The binder, a nanobody, covers a patch of the DNA transformation protein TfoX from Pseudomonadota where strands and loops present methionines and aromatic rings, bordered by lysines, arginines and the end of a helix. All structures here are predicted, and every outcome is computed from the modelled interface rather than measured.

Target sequence: MVSEYIEYLKEAFAEFGEIRARKMFGGYGLYHDDVMIGLVAEDTLYLKVDSETVSCFEERGLSQFMYPKGQKMVGMSYYQAPEEALEDPSEMCHWATLAYGAALRSRQ

Starting nanobody: EVQLVESGGGLVQPGRSLTLSCAASGFTVEDLYMGWYRQAPGKQRELVAAILGTMIEYADSVKGRFTISRDNAKNSIYLQMNSLRPEDTALYYCAAIDLEGPRDYWGQGTQVTVSS

Predicted complex (target, then binder):
Amino acid sequence: MVSEYIEYLKEAFAEFGEIRARKMFGGYGLYHDDVMIGLVAEDTLYLKVDSETVSCFEERGLSQFMYPKGQKMVGMSYYQAPEEALEDPSEMCHWATLAYGAALRSRQ
Amino acid sequence: EVQLVESGGGLVQPGRSLTLSCAASGFTVEDLYMGWYRQAPGKQRELVAAILGTMIEYADSVKGRFTISRDNAKNSIYLQMNSLRPEDTALYYCAAIDLEGPRDYWGQGTQVTVSS
């Protein structure tokens, strides 16, 4: 099912551009132009955020990706994609552009 | 600058063992997603084993035969490969993925060839 979800996502991202998936611990990393813009865990897409974009996700109540590190849960700069992005490629283009911008800014 | 240097590959007979090492510089191995990937001729690069914090995951094809470990004092990760099979033949890469940054780092790879 994970590979079917990845193929679905490639179609959902069609207006934004080409994405590639790399198998990672527990899921996939999603890349555009060799830049990681998202991750997939348990058939849930999370998109890269930073201080400039995170409020857009928080205002909608979207969940932060969390993973266990030792005895603590650690949040990462990835937030669940809104449902409209999964359903409408033009919406995904908007949200993916925010993620790509956040990812490029983190390279600096 | 980030560097990953793999070593320990070679030609071995089926059923034998090898240990791969990956020495890291420019970051702390404990802080990142670290993994071993492999690519056989004509195939896509695939995940073999990964470690993040205290979590460890293996590809189904290597469970029970391969063990990933991390030595924070030597800033290195290792892959112990036991009961090697011809289908394990591949170029093995060490990878460091900074999930908070946009960039992955890869070593040059070390060749493992399993042949009678």

Numbering is sequential along each chain and follows no antibody scheme. Target residues are marked as such, and all others are the binder's. Each variant is compared with the parent sequence, the best design so far.

D31E+M55Y+I56W scores about level with the starting design. In CDR2, Y55 lies against target F25 and P68 as methionine does, while positions 31 and 56 still only graze the target. The larger rings find no new partners, A50 loses its contact with target F25, and the swaps are not kept.

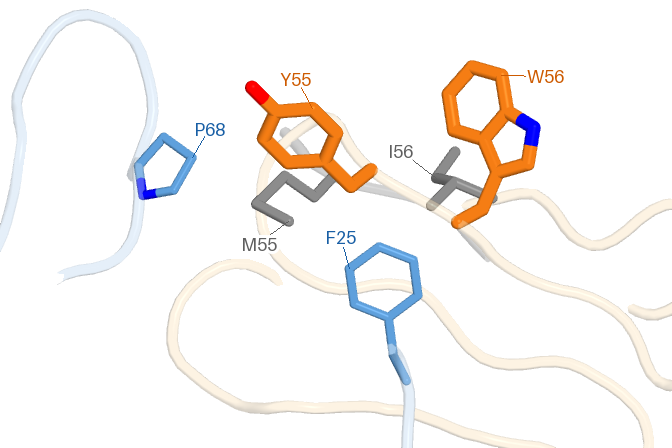
M55Y and I56W beside target F25 and P68, with old side chains in gray, new ones in orange and target residues in blue. Here and below, any dashes link polar atoms that lie close in one sampled model; only those that persist from model to model count as bonds in the text.

D31W+E57F scores below the parent sequence and has no reliably predicted pose. E57 rests on target F25 and hydrogen-bonds to the backbone of target G26. Phenylalanine cannot make that bond, a plausible cost, though the CDR1 tryptophan may contribute.

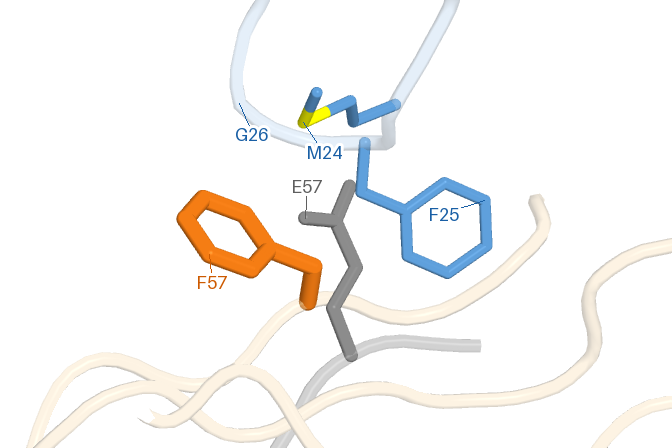
E57F with target M24, F25 and G26.

E100W+P102E+R103W also scores below the parent, and its placement is uncertain. In the parent's CDR3, E100 forms a salt bridge with target K48, leans on target M76 and hydrogen-bonds to the backbone and side chain of target S77. Tryptophan lacks the carboxylate behind that network, and P102E removes a ring that rests on target R107.

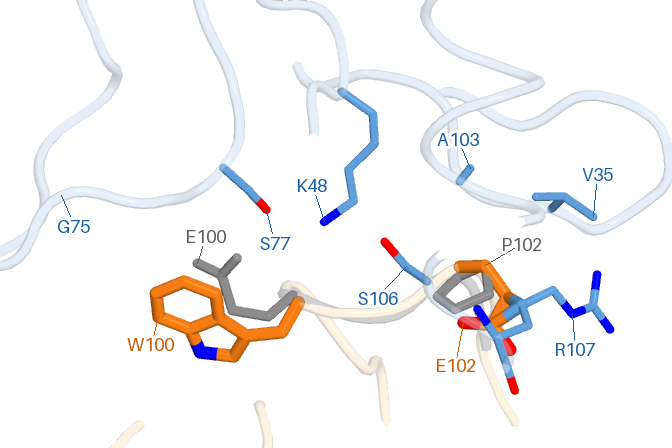
E100W and P102E near target K48, S77 and R107.

With I56L+I97L+E100Y, the design scores below the parent and finds no dependable pose. The leucines are conservative swaps, although I97 does touch target M24. Losing the negative charge opposite target K48 seems the likelier cause.

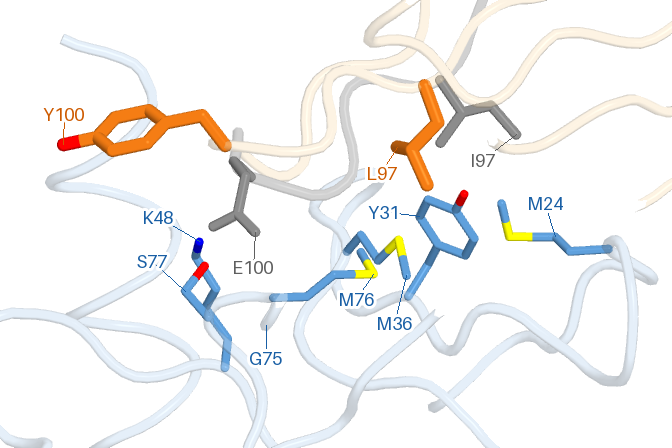
E100Y and I97L with target M24, K48 and S77.

M55Y+L99Y+E100M scores below the parent, again without a trustworthy complex. Y55 is tolerated in the first variant, so suspicion falls on CDR3. Tyrosine may crowd the space L99 fills against target M36 and M76, and methionine cannot form E100's salt bridge.

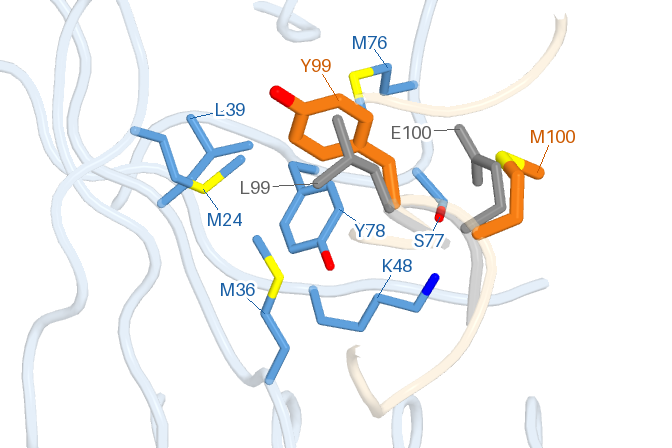
L99Y and E100M among target M36, K48, M76 and Y78.

T54N+P102G+D104S scores above the parent and becomes the new parent sequence. Where T54 only rests on target G70, N54 lies along target P68, K69 and G70, with a backbone-to-backbone hydrogen bond to the proline and another bond to the glycine's backbone. G102 trades packing on target R107 for a backbone hydrogen bond to it. S104 gives up a salt bridge to target R22 and a hydrogen bond to target Y31, so the CDR2 gain may be outweighing a loss.

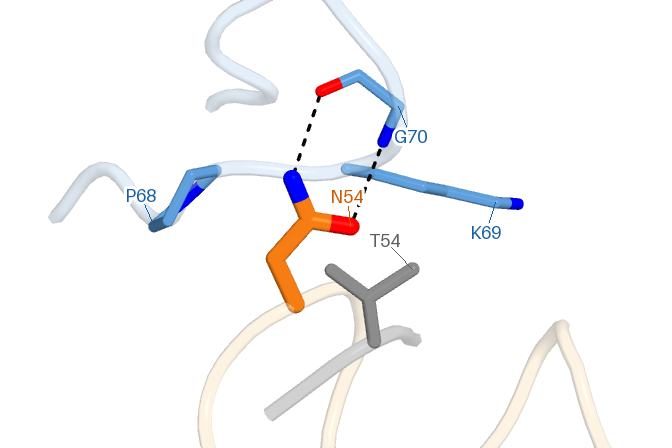
T54N beside target P68, K69 and G70.

N54G+I97R+G101Y scores below this new parent. G54 retains only the backbone bond to target P68, and R97 loses isoleucine's hydrophobic contact with target M24. Y101 reaches target S106, but G102 loses its bond to target R107, so several losses accompany the gain.

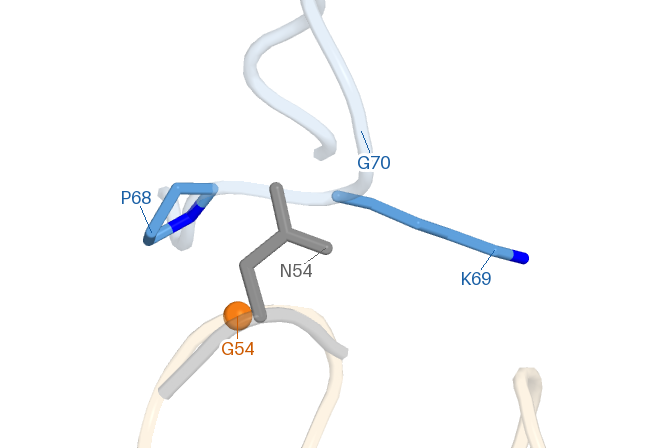
N54G with target P68, K69 and G70.

Reverting two positions with N54T+G102P scores below the parent. P102 nestles against target V35, A103 and R107 in place of glycine's hydrogen bond, while T54 loses the bonds to target P68 and G70, and M55 leaves target Y67. The thinner CDR2 contact is a likely explanation.

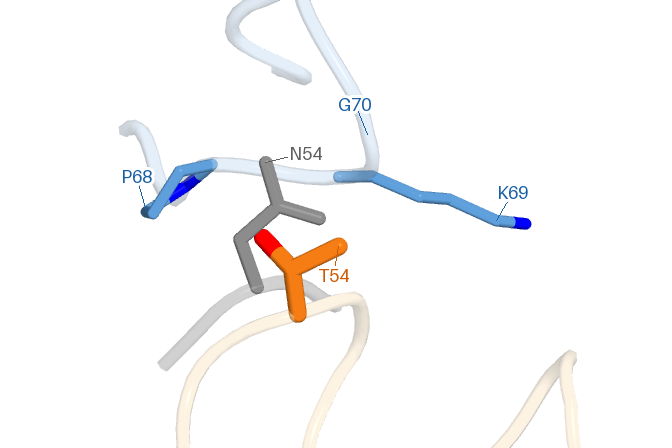
N54T next to target P68, K69 and G70.

A50L+G53Y scores below the parent, despite added contacts. L50 reaches target M24 as well as F25, and Y53 lies on target Y67 and K69. However, N54 loses its bond and packing with target P68, and E30 leaves target K69, suggesting that the extra bulk shifts the binder's seating.

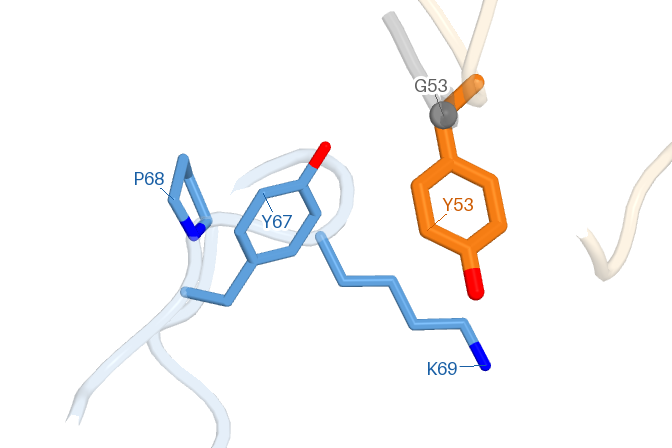
G53Y near target Y67, P68 and K69, with the old binder laid onto the new pose.

D31Q+E100L scores far below the parent, with no credible docking. Both swaps remove an acid paired with a lysine: in this parent, D31 forms a salt bridge with target K69, as E100 does with target K48. Leucine's side chain also cannot hydrogen-bond to target S77.

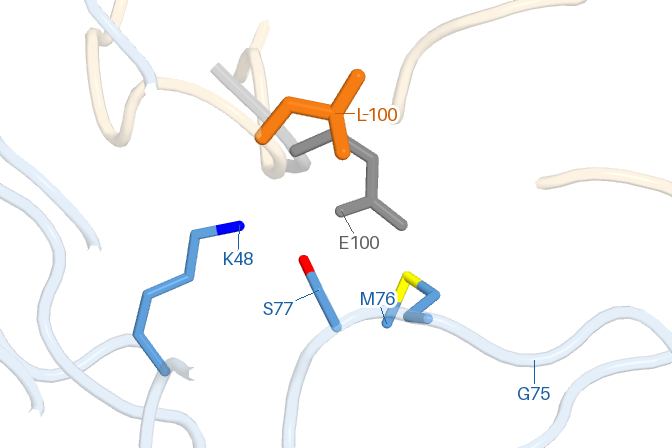
E100L with target K48, M76 and S77.

N54Y+E100S+R103D likewise scores far below the parent, and its pose is unresolved. Serine is neutral and probably too short to stand in for E100. The variant also replaces N54 and R103, which bond to the backbones of target G70 and R107 respectively. Any benefit from putting an acid near that arginine is not enough.

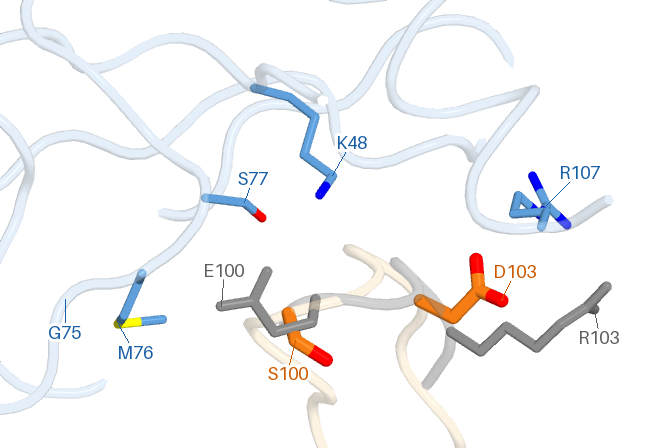
E100S and R103D near target K48, S77 and R107.

The CDR2 pair L52Y+N54Q scores below the parent. Y52 keeps leucine's contact with target Y67, adds a hydrogen bond to it and reaches target F25. Q54, a methylene longer than asparagine, merely brushes target G70, and the lost loop bonds appear to matter more than tyrosine's gains.

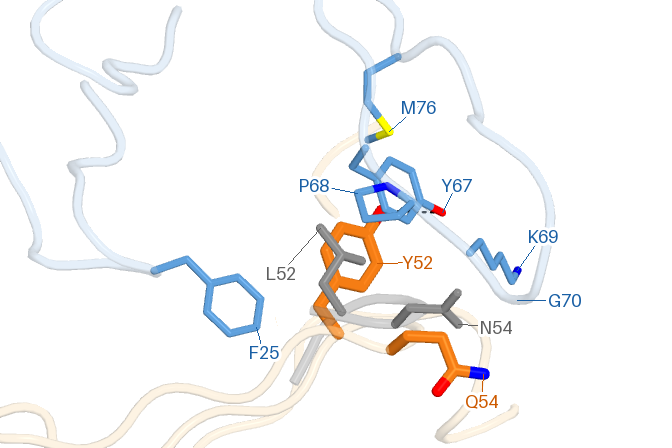
L52Y and N54Q with target F25, Y67, P68 and G70.

L52Y+N54V+S104A scores below the parent too. Here Y52 simply rests on target Y67, and A104, like serine, hardly engages. The branched, nonpolar V54 loses the loop bonds, and D31's salt bridge to target K69 disappears. A new backbone bond between G102 and target M36 apparently fails to compensate.

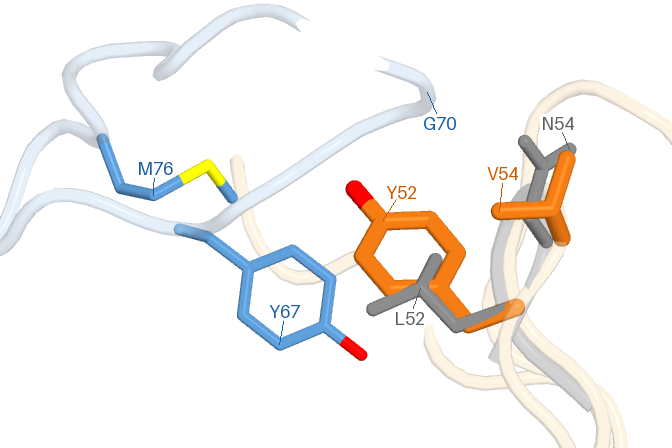
N54V and L52Y by target Y67, G70 and M76, with the old binder overlaid on the new pose.

Combining Y33L+A50V+N54F gives a variant that scores below the parent. L33 keeps tyrosine's contact with target F25 but loses target M24, which V50 picks up and L99 leaves. F54 preserves the backbone bond to target P68 but not the bond to target G70, so hydrophobic bulk seems a poor substitute for a small polar group.

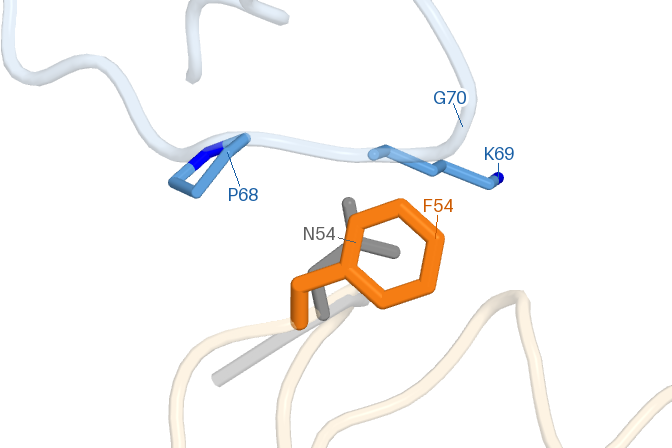
N54F beside target P68, K69 and G70.

In CDR3, G101S+R103Y+S104P scores below the parent. Positions 101 and 104 remain marginal, Y103 makes no lasting contact, and the hydrogen bonds from positions 102 and 103 to target R107 are gone. The loop appears to lose its purchase on the helix end.

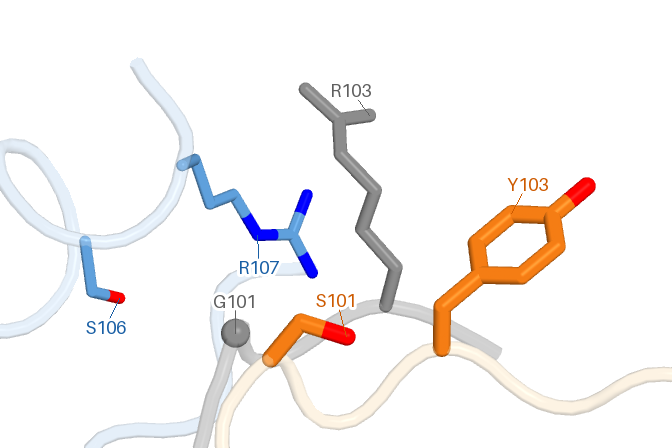
G101S and R103Y with target S106 and R107.

L52N+E100T+R103W scores far below the parent and cannot be placed with confidence. Threonine cannot supply E100's charge, asparagine puts a polar group where L52 meets target Y67, and R103 is replaced too. The result fits the other losses of E100, though any of these swaps could contribute.

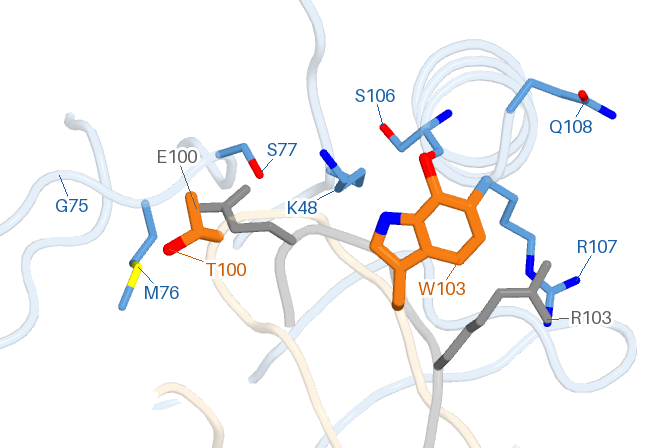
E100T and R103W near target K48, S77 and R107.

G101R+G102P scores above the parent, and both swaps are carried forward. Where G101 only skims the helix, R101 makes a backbone-to-backbone hydrogen bond with target R107. P102 keeps its position's bond to that arginine and adds packing against target M36, A103 and R107. Proline's earlier loss comes alongside N54T, so its value may depend on keeping the CDR2 bonds or on having R101 beside it.

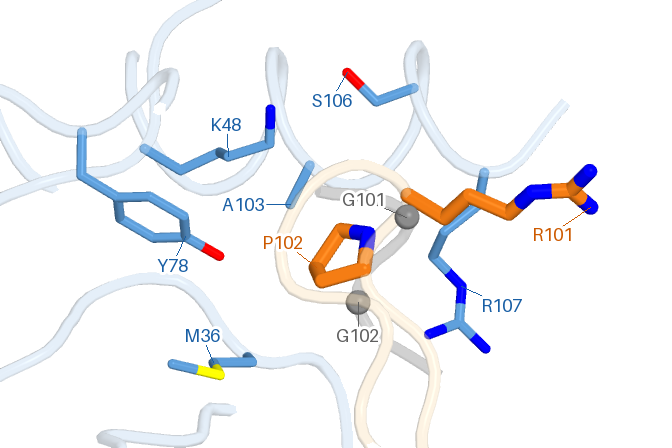
G102P and G101R among target M36, A103, S106 and R107.

T28N+N54S+S104D scores above that design and replaces it as the parent sequence. D104 restores the salt bridge to target R22 and the hydrogen bond and packing with target Y31, plausibly the main gain, and framework Y37 now touches target R22 as well. S54 packs less widely than asparagine but retains the bonds to target P68 and G70. Position 28 has no steady contact before or after.

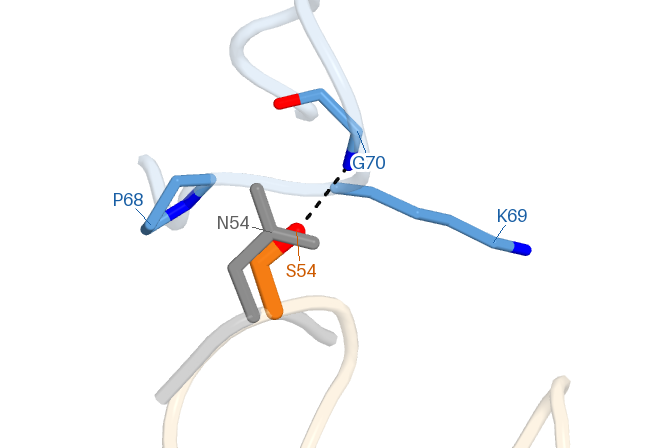
N54S with target P68, K69 and G70.

E100D+P102G+R103L scores far below the updated parent. D100 keeps the charge and the bonds to target S77 but loses the salt bridge to target K48, presumably because it is shorter. G102 gives up proline's packing, and positions 101 and 103 lose their bonds to target R107, so the damage may be spread along CDR3.

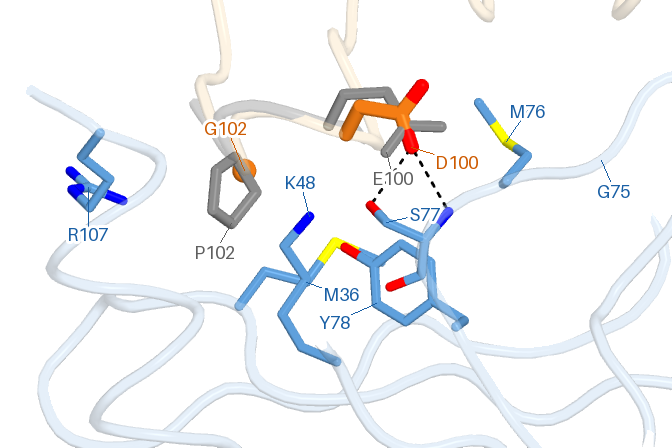
E100D and P102G near target M36, K48, S77 and R107.

The best design overall is the starting nanobody with T28N+T54S+G101R, positions 102 and 104 having returned to their original residues. It scores far above the start, and its interface is confidently predicted.

Final nanobody: EVQLVESGGGLVQPGRSLTLSCAASGFNVEDLYMGWYRQAPGKQRELVAAILGSMIEYADSVKGRFTISRDNAKNSIYLQMNSLRPEDTALYYCAAIDLERPRDYWGQGTQVTVSS

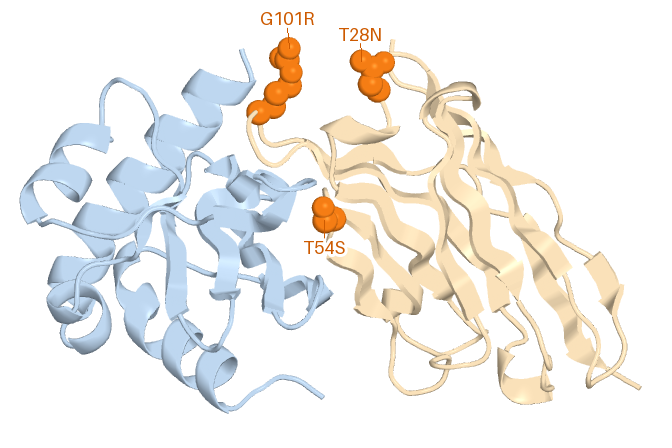
The whole final complex, with the target in pale blue, the binder in pale orange and side chains that differ from the start as orange spheres.

The predictions favor a glutamate at position 100, long enough to pair with target K48 while bonding to target S77. Every variant replacing it scores below its parent, although none changes it alone. Around it, they favor L99 against target M36 and M76, the R101, P102 and R103 stretch along target R107, and an aspartate at 104 facing target R22 and Y31. Position 54 does best with a small polar side chain, serine or asparagine, that bonds to the backbone of the target's G70 loop.

Y33, L47, A50, M55 and I97 supply hydrophobic cover for target M24 and F25, L52 meets target Y67, and the acids D31 and E57 engage target K69 and G26 respectively. The modelled results argue against stripping these acids, enlarging positions 50, 52 and 53, or putting a long or nonpolar residue at 54. On this surface, extra packing tends not to pay when it comes with the loss of hydrogen bonds or salt bridges.